# Engineering a nanobody against a DNA base-flipping protein

The target is a DNA base-flipping protein from Chloroflexota.

Target sequence: MNFNERVHALVKRIPPGRVISYGRVAFMLGVPRGARAVGWALHALPAKSAVPWHRVVNAHGQISPRGEEHTPALQRALLEAEGVEFGLHEVIPQSFFVNDPSELLPEITPPTSG

Starting nanobody, numbered sequentially along its chain: QVQLVESGGGLVQAGGSLRLSCAASGSISRILFMGWYRQAPGKQRELVATIVIDGTKNYADSVKGRFTISRDNAKNTVYLQMNSLKPEDTAVYYCRHSVLRRDDSEEYWGQGTQVTVSS

Predicted starting complex, target first:
Amino acid sequence: MNFNERVHALVKRIPPGRVISYGRVAFMLGVPRGARAVGWALHALPAKSAVPWHRVVNAHGQISPRGEEHTPALQRALLEAEGVEFGLHEVIPQSFFVNDPSELLPEITPPTSG
Amino acid sequence: QVQLVESGGGLVQAGGSLRLSCAASGSISRILFMGWYRQAPGKQRELVATIVIDGTKNYADSVKGRFTISRDNAKNTVYLQMNSLKPEDTAVYYCRHSVLRRDDSEEYWGQGTQVTVSS
């Protein structure tokens, strides 16, 4: 699988009501400095994608500005509809974050790199 | 200006059913999602059910299989069919519409409707 496909496959495992950072996705794929590349892989998705791009946020726990199809208002609405809460300064509490790879995979398995 | 008008609450015996309705008055440009929340005395408000613009539905675990959310997009109306009601479903139920306006979302809440389930 190419990098974008690996990003999409990993992001599909994020449960509703949970979030992960771009950098954490990149880290789990073996590309620890690839946060921007993760962002581009998700930005290229069509509006009706089955990949839950809305569950990926920045390292500060905030929604990043986006283009027209992936607007901050749309992302916020999708997350709130899944029960995610936004705290002070629009920061998503850590209790909603997936930080441990075992939460997405039954065992800790480094992703194969392309 | 948008106002949400809730109806269908009331008193019902355990095991019974109620159907809540929430209609938006006025013109709404783009609804991102609609939903129902509830708050029992002494507890925090909790999400009950939501329906997103793409039709995706989400439910609290405590109501899955008993409650069904649906909508009529032409009327900007959301419904909550509540079956097999239990005393622990007793709460004030609030309707919410999240609406896109320019670059941001606007949140509209109903005034709440009481649902009381007696044993």

All structures and binding outcomes here are computer predictions, not measurements.

Design 1. The edit Ser105Tyr enlarges a serine in the binder's CDR3 loop that only grazes target Ala73. Applied to the starting nanobody, it yields a looser predicted binder and is dropped. The variant has no reliably modelled position on the target, so contacts cannot explain the loss.

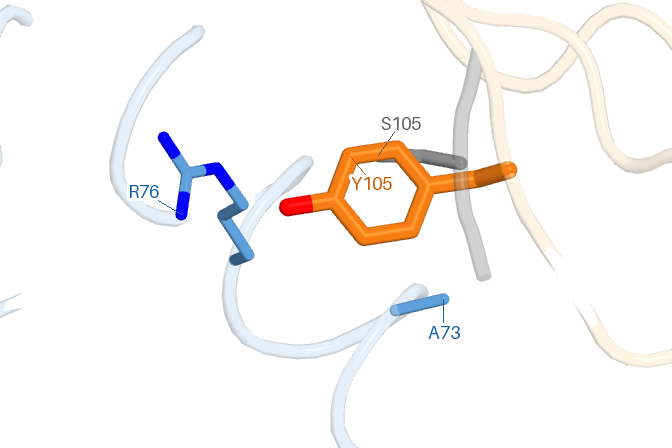
Ser105Tyr overlaid on the starting pose, with the old side chain gray, the new one orange, and target Ala73 and Arg76 blue. Each close-up shows one of several predicted models, with close polar atoms joined by dashes; the text follows the consensus of the predictions, so the two can differ.

Design 2. In CDR2, Val52Leu lengthens a side chain in faint contact with target Leu78 and Ala81. The edit is predicted to make the nanobody bind worse, and valine stays. No dependable complex emerges, perhaps because the longer side chain lacks room.

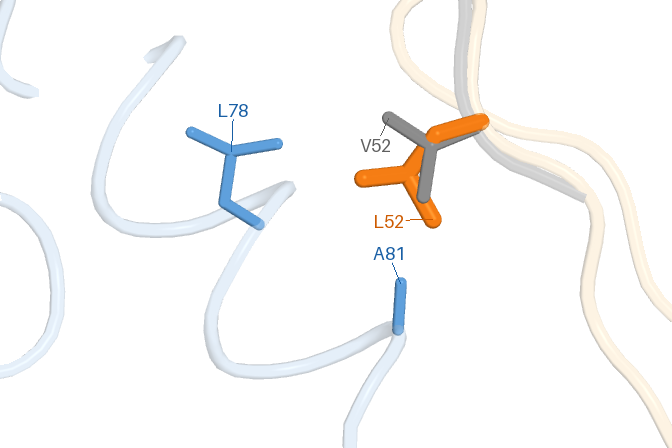
Val52Leu overlaid on the starting pose, beside target Leu78 and Ala81.

Design 3. Asp54Tyr replaces a CDR2 aspartate that has no lasting contact with the target. Predicted binding moves sharply upward, and this design becomes the running best. The tyrosine lies against target loop residues Ala47 and Lys48 and helix residue Leu74. Its broad ring probably buries nonpolar surface that the short, charged aspartate leaves uncovered.

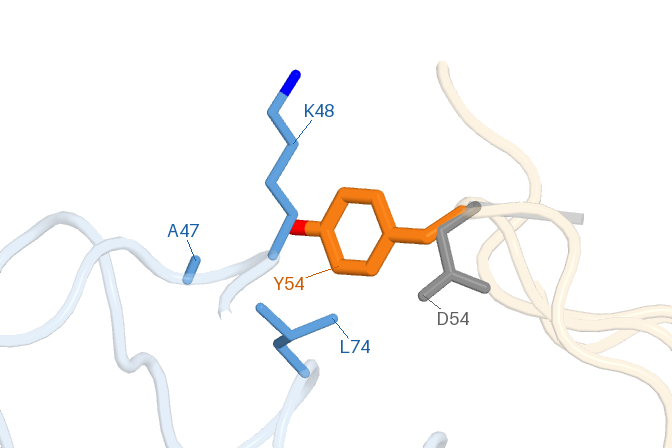
Asp54Tyr with target Ala47, Lys48 and Leu74.

Design 4. Phe33Val removes a CDR1 ring that rests on Ala77, Glu80 and Ala81 of the target helix. The variant's computed affinity falls far below that of the running best, and the edit is discarded. Valine keeps the alanines but loses Glu80, while binder Leu32 gains target Leu74 and binder Glu107 no longer sits near Glu80. The smaller side chain likely covers too little of the helix.

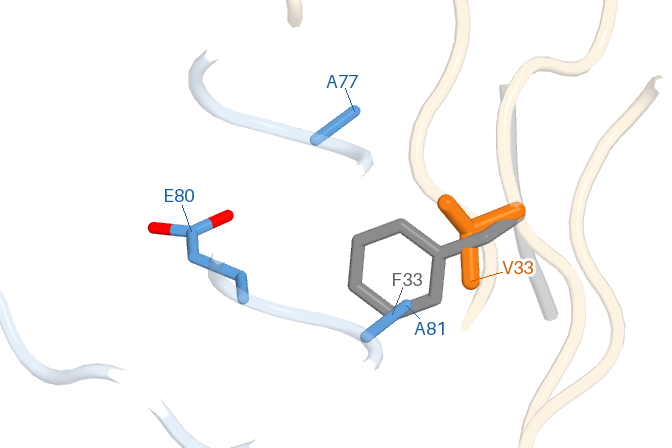
Phe33Val with target Ala77, Glu80 and Ala81.

Design 5. Ser105Tyr is now made in the binder carrying Tyr54, where the serine brushes target Ala73 and Arg76. The modelled grip stays about as it was, and the edit is not kept. Tyr105 meets target Ala73, Arg76, Ala77 and Glu80 and hydrogen bonds to Glu80, so added contacts need not bring a gain. Anchoring by Tyr54 may explain why the edit is tolerated here but not in design 1.

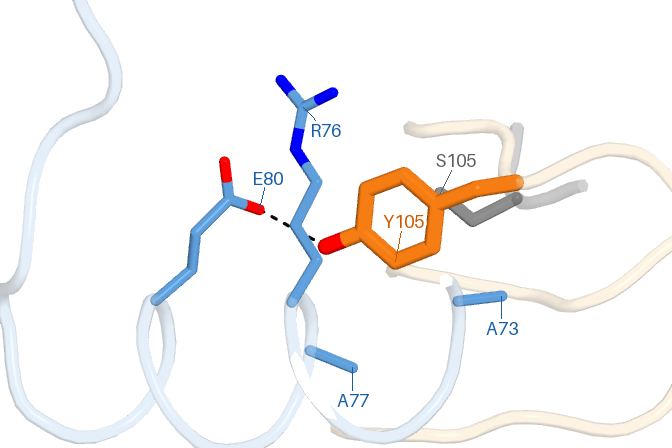
Ser105Tyr with target Ala73, Arg76, Ala77 and Glu80.

Design 6. Phe33Ile puts a branched aliphatic side chain in place of the binder's ring over target Ala77, Glu80 and Ala81. This yields a far looser predicted binder, so phenylalanine stays. The variant cannot be placed with confidence, which suggests that hydrophobicity alone does not replace a flat ring.

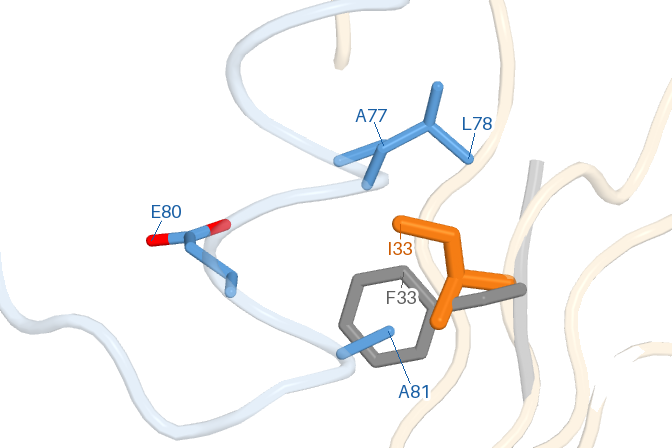
Phe33Ile overlaid on the earlier pose, beside target Ala77, Leu78, Glu80 and Ala81.

Design 7. Arg96Asn replaces the CDR3 arginine that forms a salt bridge with target Glu80. The edit is expected to make the nanobody bind far worse and is rejected. No trustworthy pose results. Asparagine is short and neutral, so loss of the charge pair is the likely cause.

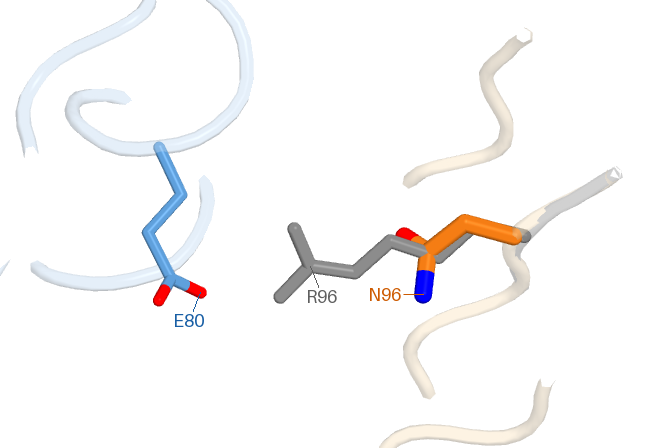
Arg96Asn overlaid on the earlier pose, beside target Glu80.

Design 8. Tyr54Phe takes the hydroxyl off the binder's ring next to target Ala47, Lys48 and Leu74. Predicted binding shows no clear movement either way, and tyrosine is retained. Phenylalanine holds the same partners and adds target Leu78, implying that the ring matters more than the hydroxyl.

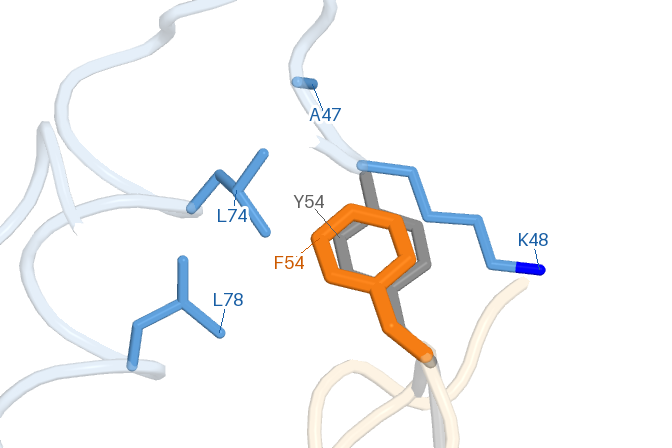
Tyr54Phe with target Ala47, Lys48, Leu74 and Leu78.

Design 9. Phe33Asn introduces a small amide where the binder covers target Ala77, Glu80 and Ala81. The variant's computed affinity decreases greatly, and the running best stands. Its placement is uncertain, but a polar group is plausibly a poor partner for alanine methyl groups.

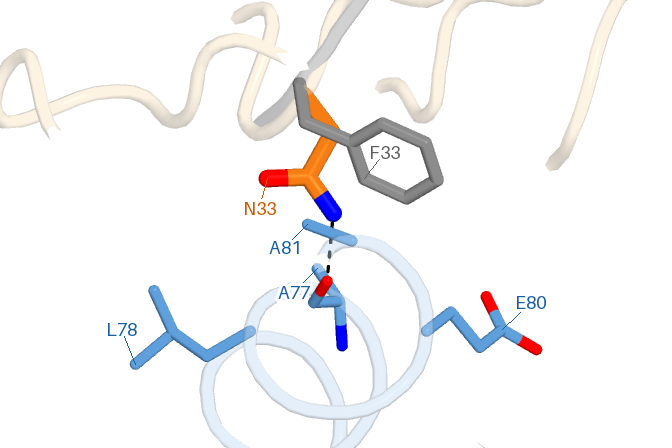
Phe33Asn overlaid on the earlier pose, beside target Ala77, Leu78, Glu80 and Ala81.

Design 10. The binder is altered by Tyr54Ile, removing the ring that spans target Ala47, Lys48 and Leu74. Its predicted grip loosens greatly, and the edit is dropped. No convincing complex is found. Isoleucine may be too short and too bulky near the backbone to bridge the target's loop and helix.

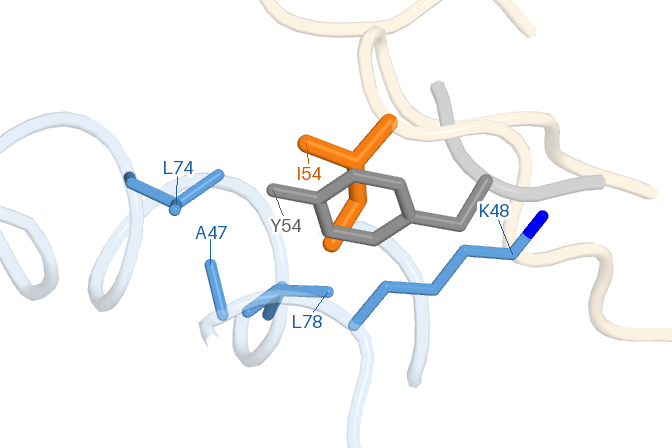
Tyr54Ile overlaid on the earlier pose, beside target Ala47, Lys48, Leu74 and Leu78.

Design 11. Phe33Leu exchanges the CDR1 ring on target Ala77, Glu80 and Ala81 for an aliphatic side chain that branches at the same carbon. The edit yields a looser predicted binder and is not kept. Leucine retains only Ala81, consistent with poorer coverage of the helix. The contacts do not explain why it costs less than valine.

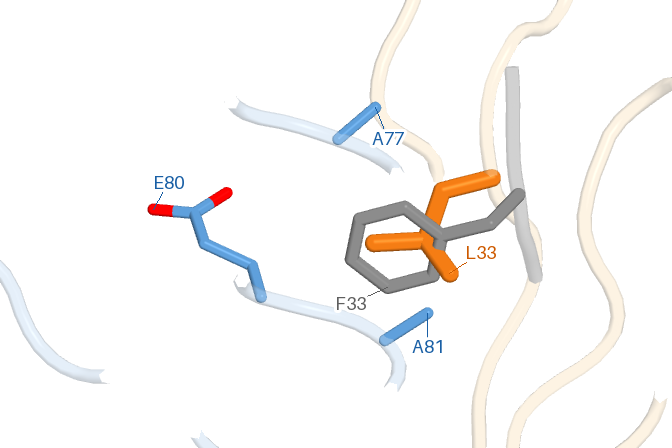
Phe33Leu with target Ala77, Glu80 and Ala81.

Design 12. Glu107Ser replaces a CDR3 glutamate lying close to target Glu80, which is also negatively charged. The edit is predicted to make the nanobody bind better, and it joins Asp54Tyr in the running best. Serine makes no persistent target contact, so the gain probably comes from relieving charge repulsion.

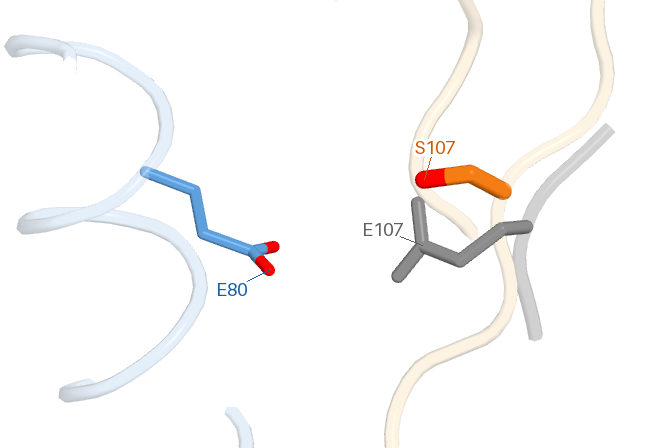
Glu107Ser with target Glu80.

Design 13. Leu100Glu puts a charge at a CDR3 position that just reaches target Ala73. Predicted binding stays roughly level, and leucine remains. The glutamate only skims target Thr71 and Ala73, suggesting a position too peripheral for its charge to matter much.

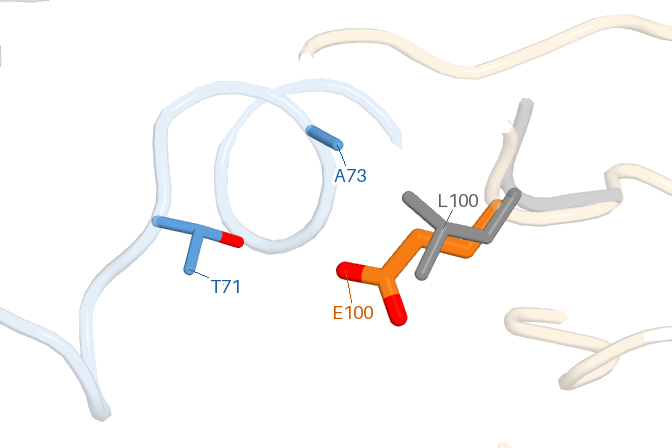
Leu100Glu with target Thr71 and Ala73.

Design 14. Ile53Phe enlarges a CDR2 residue in light contact with target Leu74. The variant's computed affinity is about maintained, and the edit is not adopted. Phe53 settles against Leu74, while binder Tyr54 gains target Leu78 but loses Ala47 and Leu74. The neighbouring rings may compete for the same surface, cancelling any benefit.

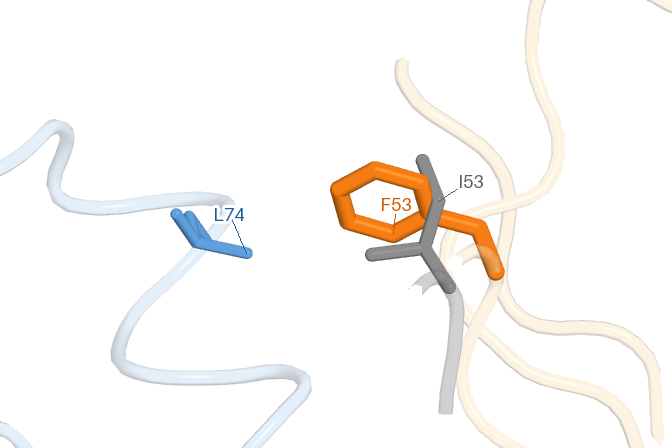
Ile53Phe with target Leu74.

Design 15. The binder is altered by Ser105Thr, adding a methyl group at the fringe of target Ala73 and Arg76. Its modelled grip is essentially unchanged, so serine stays. Threonine sits more firmly against Ala73, but as in design 5, extra contact here seems to be worth little.

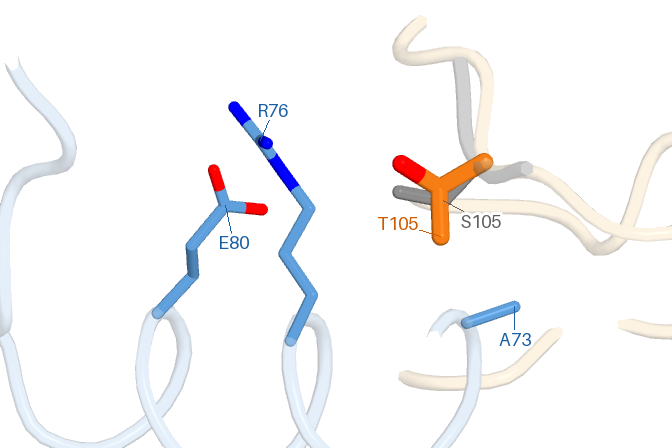
Ser105Thr with target Ala73, Arg76 and Glu80.

Design 16. Phe33Val is repeated in the binder that now carries Ser107, again removing the ring from target Ala77, Glu80 and Ala81. It yields a far looser predicted binder and is discarded. As before, valine touches only the alanines, and binder Leu32 picks up target Leu74. The ring appears necessary with or without the repulsion from binder Glu107.

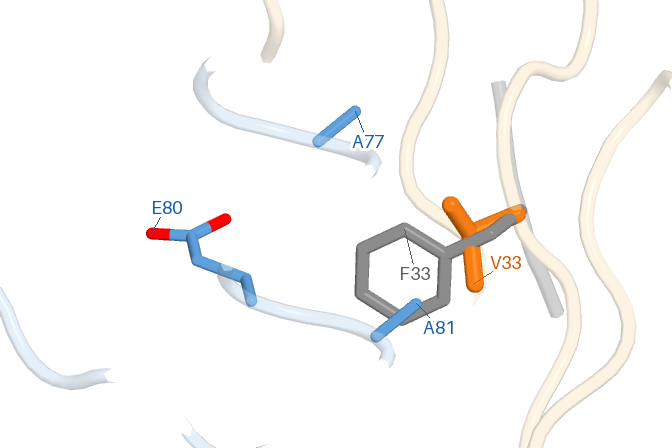
Phe33Val with target Ala77, Glu80 and Ala81.

Design 17. Leu32Ile shifts the branch point of a CDR1 side chain resting on target Ala73 and Ala77. The edit is expected to make the nanobody bind worse and is set aside. Isoleucine keeps Ala77 but trades Ala73 for target Leu74, while binder Tyr54 loses Leu74 and binder Val52 loses target Leu78. The new shape probably disturbs the fit of CDR2.

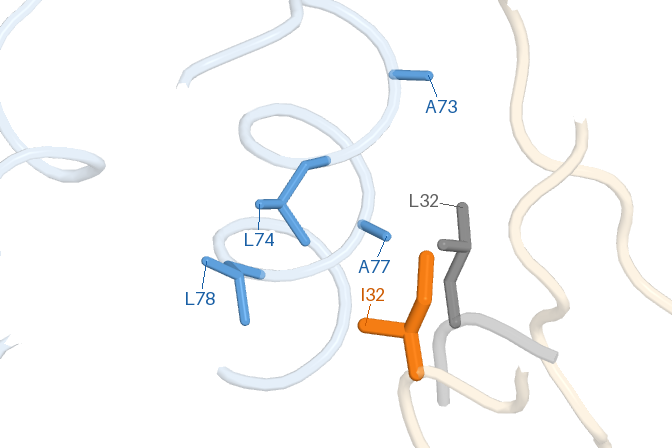
Leu32Ile with target Ala73, Leu74, Ala77 and Leu78.

Design 18. Val52Trp places an indole ring where the binder's valine nestles against target Leu78. Predicted binding moves steeply downward, and the edit is rejected. No reliable pose is obtained. Crowding is a reasonable inference, since leucine also lowers predicted binding here and tryptophan is larger still.

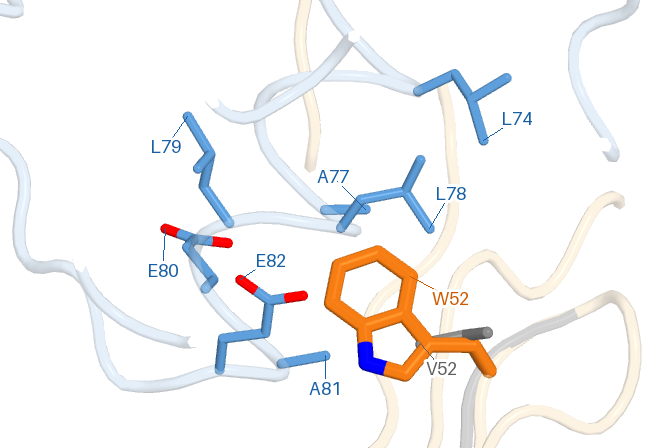
Val52Trp overlaid on the earlier pose, beside target Leu74 and Ala77 through Glu82.

The best design overall is design 12, which carries Asp54Tyr and Glu107Ser. Its interface is modelled with confidence, and it is predicted to bind far better than the starting nanobody.

Final sequence: QVQLVESGGGLVQAGGSLRLSCAASGSISRILFMGWYRQAPGKQRELVATIVIYGTKNYADSVKGRFTISRDNAKNTVYLQMNSLKPEDTAVYYCRHSVLRRDDSESYWGQGTQVTVSS

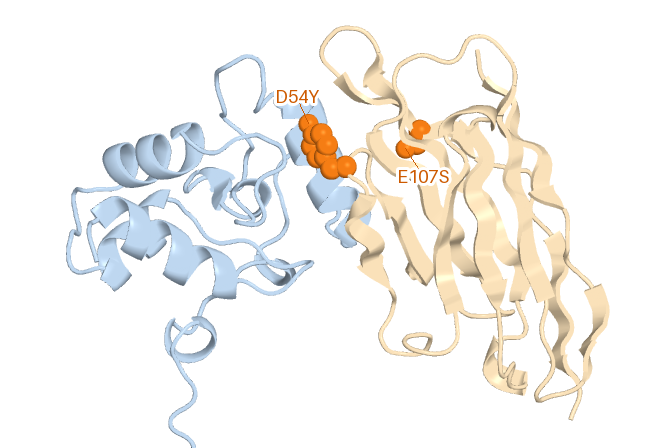
The whole final complex, with the target pale blue, the binder pale orange, and the side chains from Asp54Tyr and Glu107Ser as orange spheres.

Against this target, the predictions favor a binder that covers the helical surface from Ala73 to Glu82 and reaches the loop at Ala47 and Lys48. Binder position 33 does best with phenylalanine over target Ala77, Glu80 and Ala81. Position 54 calls for an aromatic ring, either tyrosine or phenylalanine, between the loop and target Leu74. Binder Leu32 and Val52 complete the nonpolar fit. Near target Glu80, the favored arrangement is a salt bridge from binder Arg96 and a small neutral residue, such as serine, at 107. Binder Thr50 and Asn58 hydrogen bond to the backbone of target Ala81, although no edit tests their importance.

The predictions argue against aliphatic or small polar replacements for the binder's rings at 33 and 54, extra bulk at 52, isoleucine at 32, loss of Arg96, and a negative charge beside target Glu80. The edits tried at binder positions 53, 100 and 105 offer no predicted gain, even when they add contact.